Designing a minibinder against a DUF222 domain-containing protein

We start with a 69-residue minibinder whose three helices sit against a DUF222 domain-containing protein from Mycobacteriales, with the second and third helices making most of the contact.

The target sequence: MTGIREALHDRYSQELSTMDRAGYEEMLDQRTAELELQVEQAASAMERTLSSQWLQEHPGQAIGYMEKLGLLQTARQSATEQVLAQLWEGASTSTDEEPAQPRTWTERWDSEEATAPTQEIEDLVTTLWPEEATETRFRVLAGDLLQARDEDGEQLPAGPSDPLATTLRELVEARVAAIAEAVDEK

The starting binder: MDEIFKKVIRILRELLENTKNKRDRYVLRIALEDLENVKDKDMSDDEKEERLREILEFVNFLFKIGGFR

A model of the two together, with the target as the first chain:
């Protein structure tokens, strides 16, 4: 809750010098309330989905109160960070002219900045890695990686025999493994 | 097991309809395609349950913004 207002203040603090304090504070309060509503709606949808799934797998058992609280807190925190990341990302894309650097796509594809792949990218994933793309985690992250490279004009693998395809597959597999470890930790 | 997959698929489709973020929609769409394929495959119930759990945990992790507080 309090993090949203502080993030908005960080983004708009330069405008404080150009408007009166009462107007600035009211703008922050209204925008904070709007983002908090978005967070509540997203978190509620996810919590309902996860709770329904749990009850279906354990008929006649109630989800534990502490487990439900944990799911709700996780959903709310994730929704809050996603809303704030989208707000901050808009500001940072105006910060600097983009140099053509490979590092830029490597930072984007495994972050919240990843963009949805085009159909051509999705088709390429299944062409390059037909066995691995049957698994959701690989398929999603591989699409993110190829999309980010294509957006920066970087070379994409020409086919499954291209050594680049092997290199990129290994990057995606490493990220899948890293996520699996993070899910297993408290 | 088929009934559990049908219910989860319905829930994820409803979430997809209420989600505007294009990347989140991409993730949900891929998860739904995987679940549809697994539902029809000749797999043991244990393998199907493992696949279902992996997909739901991955989707939940991505919505939690990469890790815990």
């Amino acid at each position: 809750m309090t993090g949203i207002r502080e993030a908005l203040h960080d983004r708009y603090s330069q405008e404080l010098s150009t408007m009166d304090r009462a107007g600035y504070e009211e703008m922050l309060d209204q925008r904070t309330a709007e983002l908090e509503l978005q967070v509540e709606q997203a978190a509620s949808a996810m919590e309902r989905t996860l709770s329904s799934q749990w009850l279906q797998e354990h008929p006649g058992q109630a989800i534990g109160y502490m487990e439900k609280l944990g799911l709700l807190q996780t959903a709310r925190q994730s929704a809050t960070e996603q809303v704030l990341a989208q707000l901050w990302e808009g500001a940072s894309t105006s910060t600097d002219e983009e140099p053509a650097q490979p590092r830029t796509w490597t930072e984007r594809w495994d972050s919240e900045e990843a963009t949805a792949p085009t159909q051509e990218i999705e088709d390429l994933v299944t062409t390059l890695w037909p066995e691995e793309a049957t698994e959701t985690r690989f398929r999603v992250l591989a699409g993110d990686l190829l999309q980010a490279r294509d957006e920066d004009g970087e070379q994409l693998p020409a086919g499954p025999s291209d050594p680049l395809a092997t290199t990129l597959r290994e990057l995606v597999e490493a990220r899948v493994a890293a996520i699996a470890e993070a899910v297993d930790e408290k | 097991m088929d009934e559990i997959f049908k219910k989860v698929i319905r829930i994820l489709r409803e979430l997809l309809e209420n989600t505007k973020n294009k990347r989140d929609r991409y993730v949900l769409r891929i998860a739904l395609e995987d679940l549809e394929n697994v539902k029809d495959k000749d797999m043991s119930d244990d393998e199907k349950e493992e696949r279902l759990r992996e997909i739901l945990e991955f989707v939940n992790f991505l919505f939690k913004i990469g890790g815990f507080r």

Every structure here is predicted, and every verdict on binding is computed from those structures rather than measured.

On the binder's second helix, R23 forms a salt bridge with target D144. Binder Y26 lies against target P117, E122 and V140 and hydrogen-bonds to the backbone of R139 and V140, while binder I30 covers target T136, R139 and V140. Around them, binder R29, E33 and D34 make polar contacts with target E122, R139 and T136, respectively.

On the third helix, binder F58 nestles among target T136, R137, V140, L141 and I179. Binder F61 rests on target I179 and V183, and binder E54 pairs with target R137. Each new design is made from the best so far, which we call the current lead, and is compared with it.

Design 1. The sequence containing K7→S + N21→Q + K22→Q is predicted to bind the target with essentially unchanged tightness. Binder positions 7 and 21 have no lasting contact before or after, and position 22 only grazes target A116 either way. The pose shifts, but these polar side chains seem to have little at stake here, and we keep the starting design.

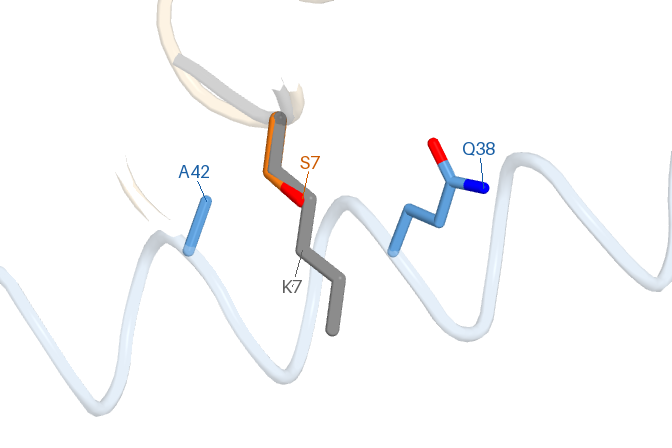
K7→S is shown with target Q38 and A42, with the old side chain gray, the new one orange and the target's residues blue. Only one of the repeated predictions is pictured each time, with dashes for its possible hydrogen bonds; the text goes by what most predictions agree on, which may be fewer bonds.

Design 2. R69→K leaves predicted binding to the target about the same. The binder's terminal arginine has no settled partner. In a shifted pose, the lysine lies against target E112 but also approaches target R103, another positive charge, so a small gain and a small penalty may cancel. The replacement is not kept.

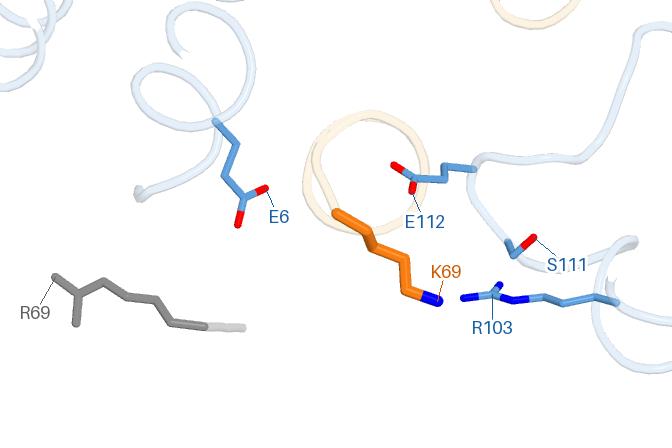
R69→K is shown with target E6, R103, S111 and E112.

Design 3. It seems from the prediction that the R51→Q + F68→W variant binds less strongly than the current lead. Binder R51 brushes target T134 and E135, and the glutamine loses even that as the pose shifts. Position 68 has no steady contact with either ring. Removing a positive charge near target E135 may matter, but such faint contacts do not really explain the loss.

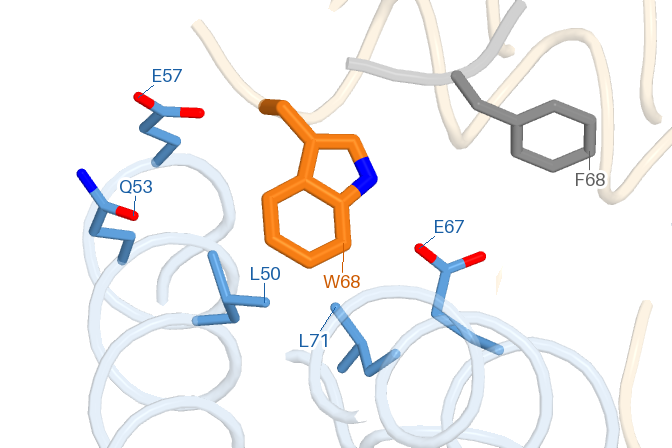
F68→W is shown with target L50, Q53, E57, E67 and L71.

Design 4. The sequence containing I55→V + F58→Y is expected to bind more loosely. Binder position 55 only skims target T136 with either side chain. The tyrosine at 58 keeps target R137, V140 and I179 but gives up T136 and L141. As the pose shifts, binder Y26 loses its hydrogen bond to the target V140 backbone, and binder K64 nears the like-charged target K186. An added hydroxyl may fit this largely nonpolar patch poorly, though we cannot separate the two replacements.

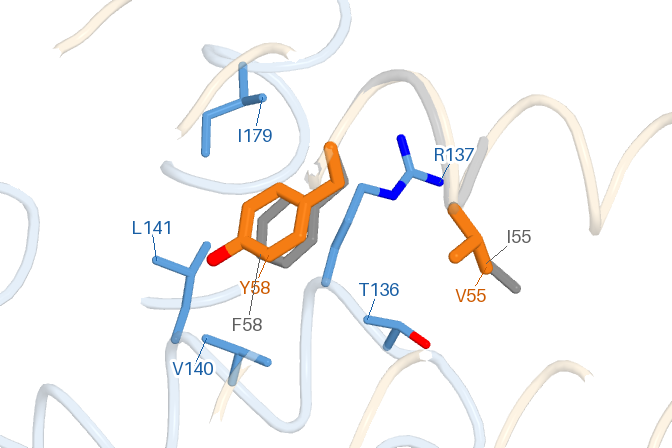
F58→Y and I55→V are shown with target T136, R137, V140, L141 and I179.

Design 5. R29→N + I30→Q + F58→L greatly weakens predicted binding. The variant cannot be placed reliably, so we reason from the old contacts. Asparagine lacks the charge that pairs binder R29 with target E122, glutamine brings a polar amide where binder I30 covers target V140, and leucine offers less surface than the binder's F58 ring. Any of these could contribute.

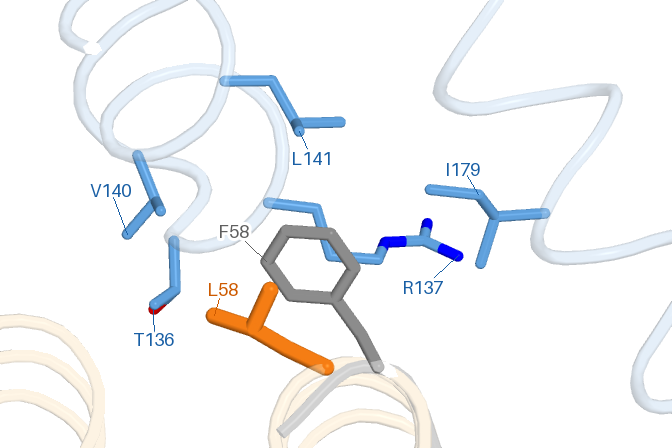
F58→L is shown with target T136, R137, V140, L141 and I179.

Design 6. The Y26→H + E57→F variant seems, as modelled, to bind far less strongly than the current lead. No trustworthy pose emerges. Histidine is shorter than tyrosine and probably cannot both lie on target P117 and reach the backbone of R139 and V140. The other replacement swaps a charged side chain for a bulky ring beside target V183, and may share the blame.

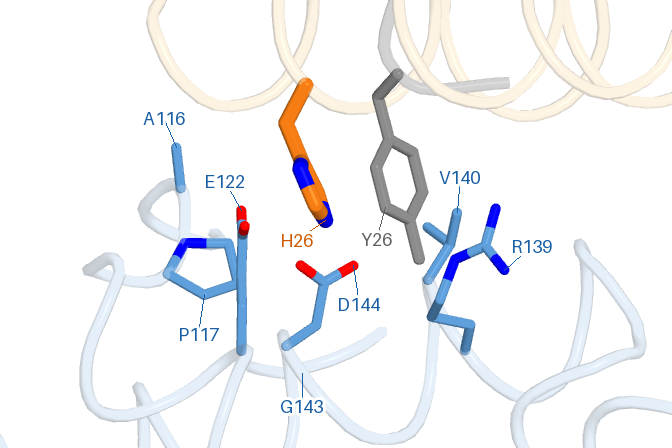
Y26→H is shown with target residues including P117, E122, R139 and V140.

Design 7. The sequence containing L12→A + I30→T + F58→V is predicted to bind much more loosely. Its position on the target is uncertain. All three side chains shrink, and at binder positions 30 and 58 that presumably strips nonpolar cover from target T136 and V140. Binder L12 has no regular target contact in the current lead, although trimming it could disturb the binder's own fold.

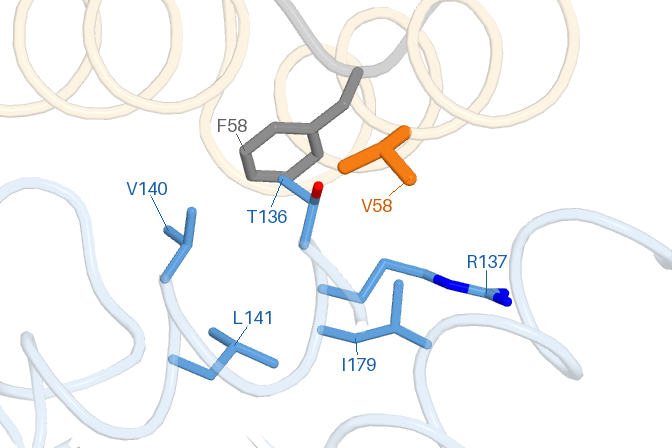
F58→V is shown with target T136, R137, V140, L141 and I179.

Design 8. F58→H + F63→L sharply weakens computed binding. Again we have no dependable pose to inspect. Histidine keeps a ring at binder position 58, but a smaller, more polar one, which may be a poor match for target V140, L141 and I179. Binder F63 only grazes target S78, so suspicion falls more on position 58, though this pair alone cannot settle it.

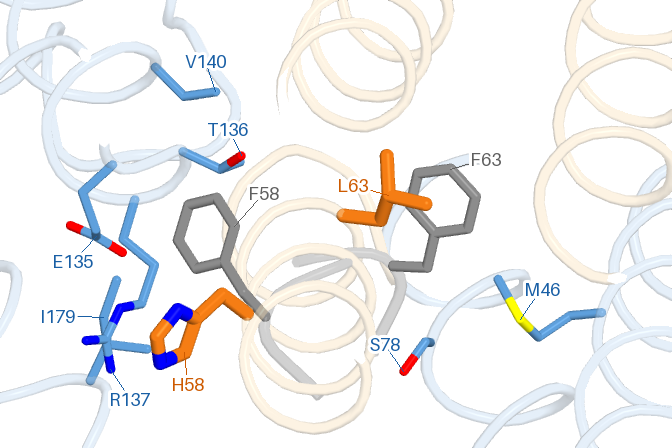
F58→H and F63→L are shown with target residues including S78, T136, R137, V140 and I179.

Design 9. It seems that the modelled I65→L variant binds about as strongly as the current lead. This binder loop residue brushes target E81 and E112 as isoleucine, and E112 and R175 as leucine in a shifted pose. Neither is closely packed, which may be why the branching matters so little. The starting design remains the current lead.

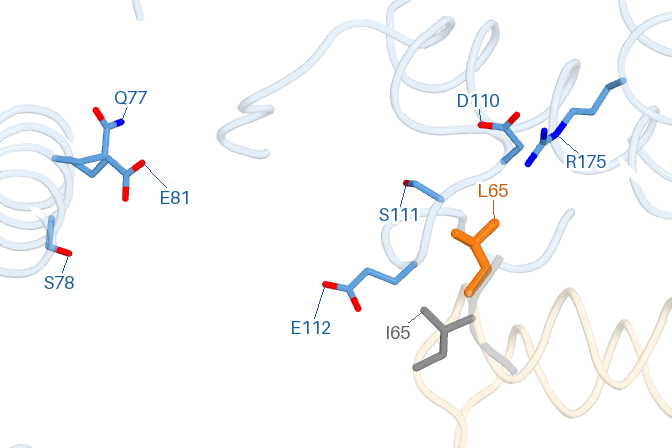
I65→L is shown with target residues including E81, E112 and R175.

Design 10. The sequence containing V27→T + L62→M is predicted to bind more tightly. Both old side chains only just reach target V140. Now binder T27 sits firmly against V140, and binder M62 against target L141. Threonine keeps valine's branched shape, while the longer, flexible methionine may reach further into the nonpolar patch. The binder also takes a different pose, so the gain need not be purely local or belong to either replacement alone. We carry both forward in the new current lead.

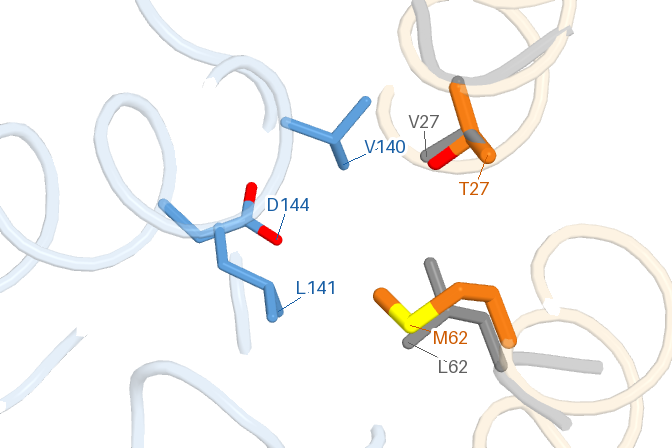
L62→M and V27→T are shown with target V140, L141 and D144.

Design 11. F61→Y + F63→Y greatly weakens predicted binding. In the current lead, binder F61 rests on target I179 and V183, and binder F63 now lies against target E34. The variant has no reliable pose. Each ring gains only a hydroxyl, but burying one without a hydrogen-bond partner is costly, and that could be happening at either site.

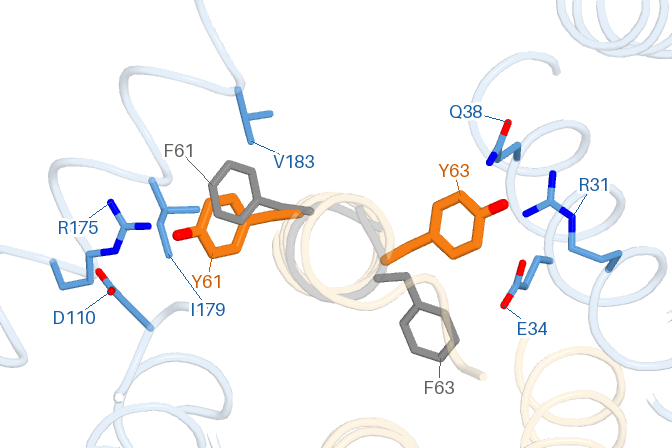
F61→Y and F63→Y are shown with target residues including E34, I179 and V183.

Design 12. The K22→M + Y26→Q + A31→N variant appears in the prediction to bind far less strongly than the current lead. Binder positions 22 and 31 make only glancing contacts before and after. Glutamine at 26 hydrogen-bonds to target E122, but loses the tyrosine's packing and its bonds to the target backbone at R139 and V140. In the shifted pose, binder F58 leaves target T136 and binder I65 leaves target S111, while binder E54 gains a backbone hydrogen bond to target R137. Losing the tyrosine is the likeliest cause, though it is not tested alone.

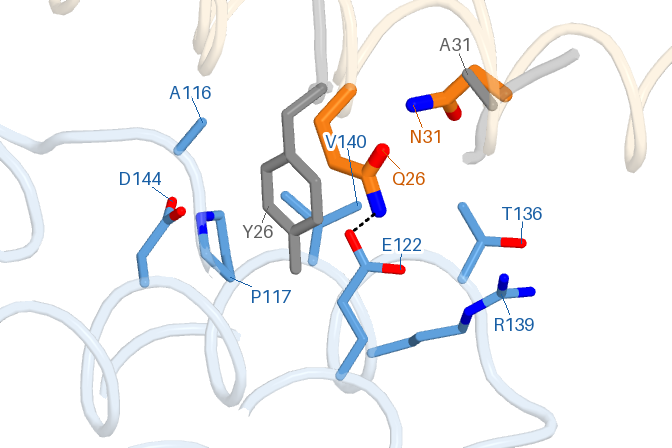
Y26→Q and A31→N are shown with target residues including P117, E122, T136, R139 and V140.

Design 13. The sequence containing T27→S + R69→Y is expected to bind much more loosely. It finds no convincing placement. Serine lacks the methyl group that may help binder T27 sit against target V140, while binder R69 has no stable contact to lose. The old contacts do not readily explain so large a drop.

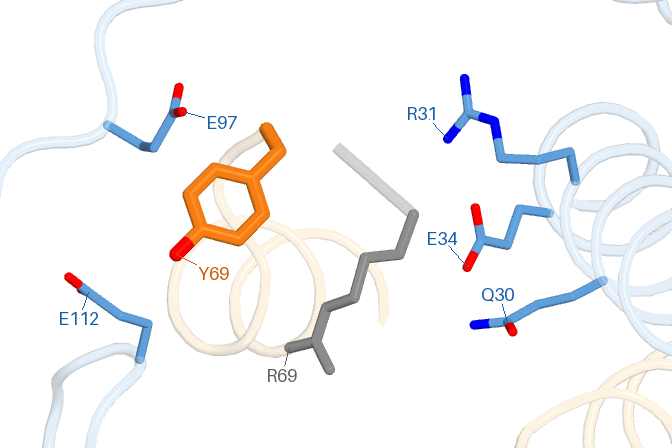
R69→Y is shown with target Q30, R31, E34, E97 and E112.

Design 14. K20→Y + F58→S + F68→Y severely weakens modelled binding. The pose is different, and binder position 20 trades a salt bridge with target E26 for packing against target I4, E36 and V39 and a backbone hydrogen bond to E40. Serine at 58 touches target T136 and hydrogen-bonds to R137, but no longer reaches V140, L141 or I179. Binder position 68 loses a faint contact with target R31. The new contacts apparently cannot make up for the lost ones.

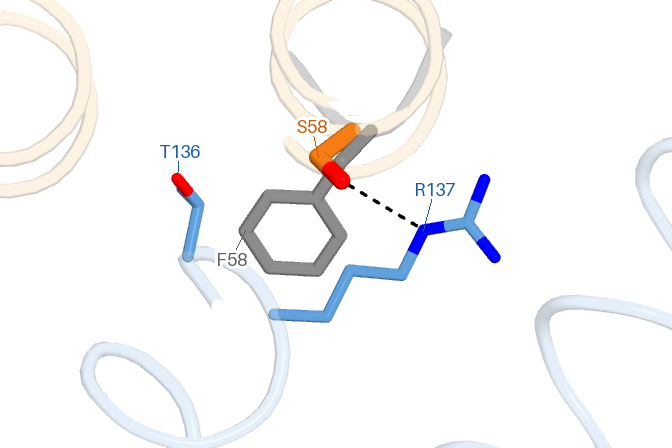
F58→S is shown with target T136 and R137.

Design 15. It seems from the prediction that the L15→I + R23→V + F58→I variant binds less strongly than the current lead. Valine at 23 stays against target A114 and T115, but loses the salt bridge to D144 and the hydrogen bond to the S111 backbone. Isoleucine at 58 keeps only target R137, and binder position 15 comes off target A33. With the shift in pose, binder I30 and M62 also lose packing. New salt bridges from binder D34 and E57 to target R139 and R137 may soften the loss.

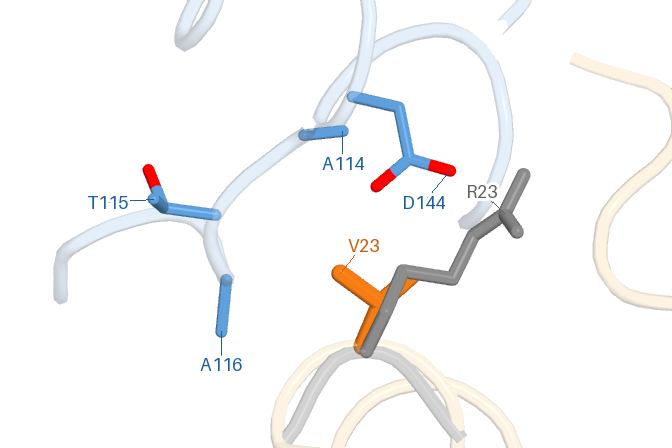
R23→V is shown with target A114, T115, A116 and D144.

Design 16. The sequence containing F63→L is predicted to bind more tightly. The phenylalanine lies against target E34, whereas the leucine has no persistent contact, and binder I65 leaves target S111 as the pose shifts. Lost contacts do not explain a gain, though perhaps the smaller side chain lets the binder settle better. This becomes the current lead. It also adds to our suspicion of F58→H in design 8, although the surrounding sequence differs.

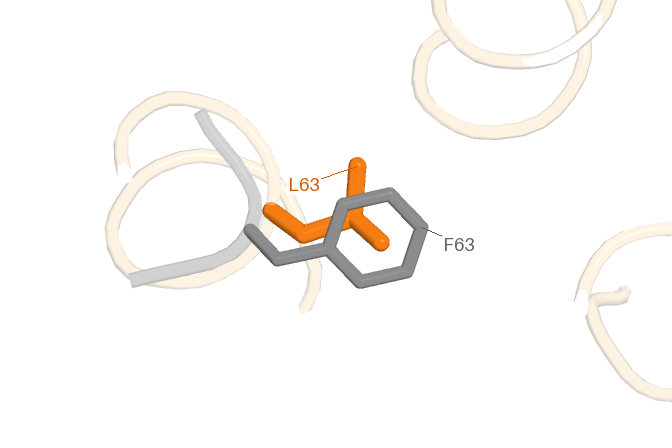
F63→L is shown with no target residue near enough to be drawn.

Design 17. N18→K + R23→K + E50→K strengthens predicted binding to the target. Binder position 18, previously without a steady partner, now lies against target D29 and Q30, where a positive charge should be welcome. Lysine at 23 preserves the salt bridge to target D144, adds packing against A116, and hydrogen-bonds to the backbone of W109 instead of S111. Position 50 stays out of contact. Elsewhere, binder N60 gains a hydrogen bond to the target L37 backbone, while binder R29 nears the like-charged target R139. The credit belongs to the replacements as a set, and we keep all three.

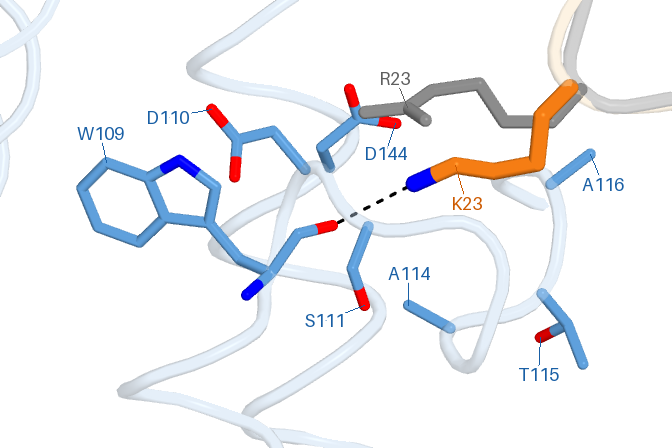
R23→K is shown with target residues including W109, S111, A116 and D144.

Design 17 is the best overall, carrying N18→K + R23→K + V27→T + E50→K + L62→M + F63→L. Its interface is confidently modelled, and it is predicted to bind far more strongly than the starting design.

The final binder: MDEIFKKVIRILRELLEKTKNKKDRYTLRIALEDLENVKDKDMSDDEKEKRLREILEFVNFMLKIGGFR

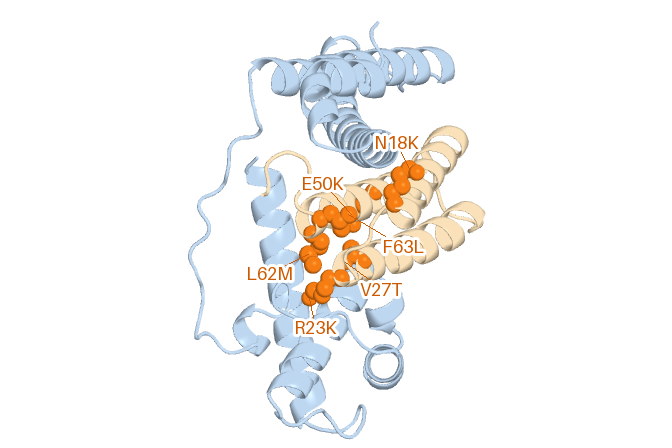
The whole final complex is shown with the target pale blue, the binder pale orange and the side chains that differ from the start as orange spheres.

So what does this target want from a binder? The predictions favor close packing around target V140, L141, I179 and V183, supplied by phenylalanines at binder positions 58 and 61 and isoleucine at 30, with threonine at 27 and methionine at 62 as a pair. They also favor tyrosine at binder position 26, where it combines ring packing with hydrogen bonds to the target backbone.

Around that core, the favored designs keep a long, positive side chain at binder position 23 for target D144. They retain binder R29, E33, D34 and E54 opposite target E122, R139, T136 and R137, though none of these is tested alone. In the final pose, the binder's first helix also lies along the target from D29 to E40, with binder K7 and K18 beside acidic residues. At binder position 63, leucine is preferred to phenylalanine.

The predictions argue against making the core smaller or more polar at binder positions 26, 30 and 58, and against adding hydroxyls to its phenylalanines. Every design that replaces binder Y26, I30, F58 or F61 fares worse. Each of those designs carries other replacements too, so the warning is an inference, and it is strongest for F58, where aromatic, aliphatic and polar substitutes all accompany weaker predicted binding.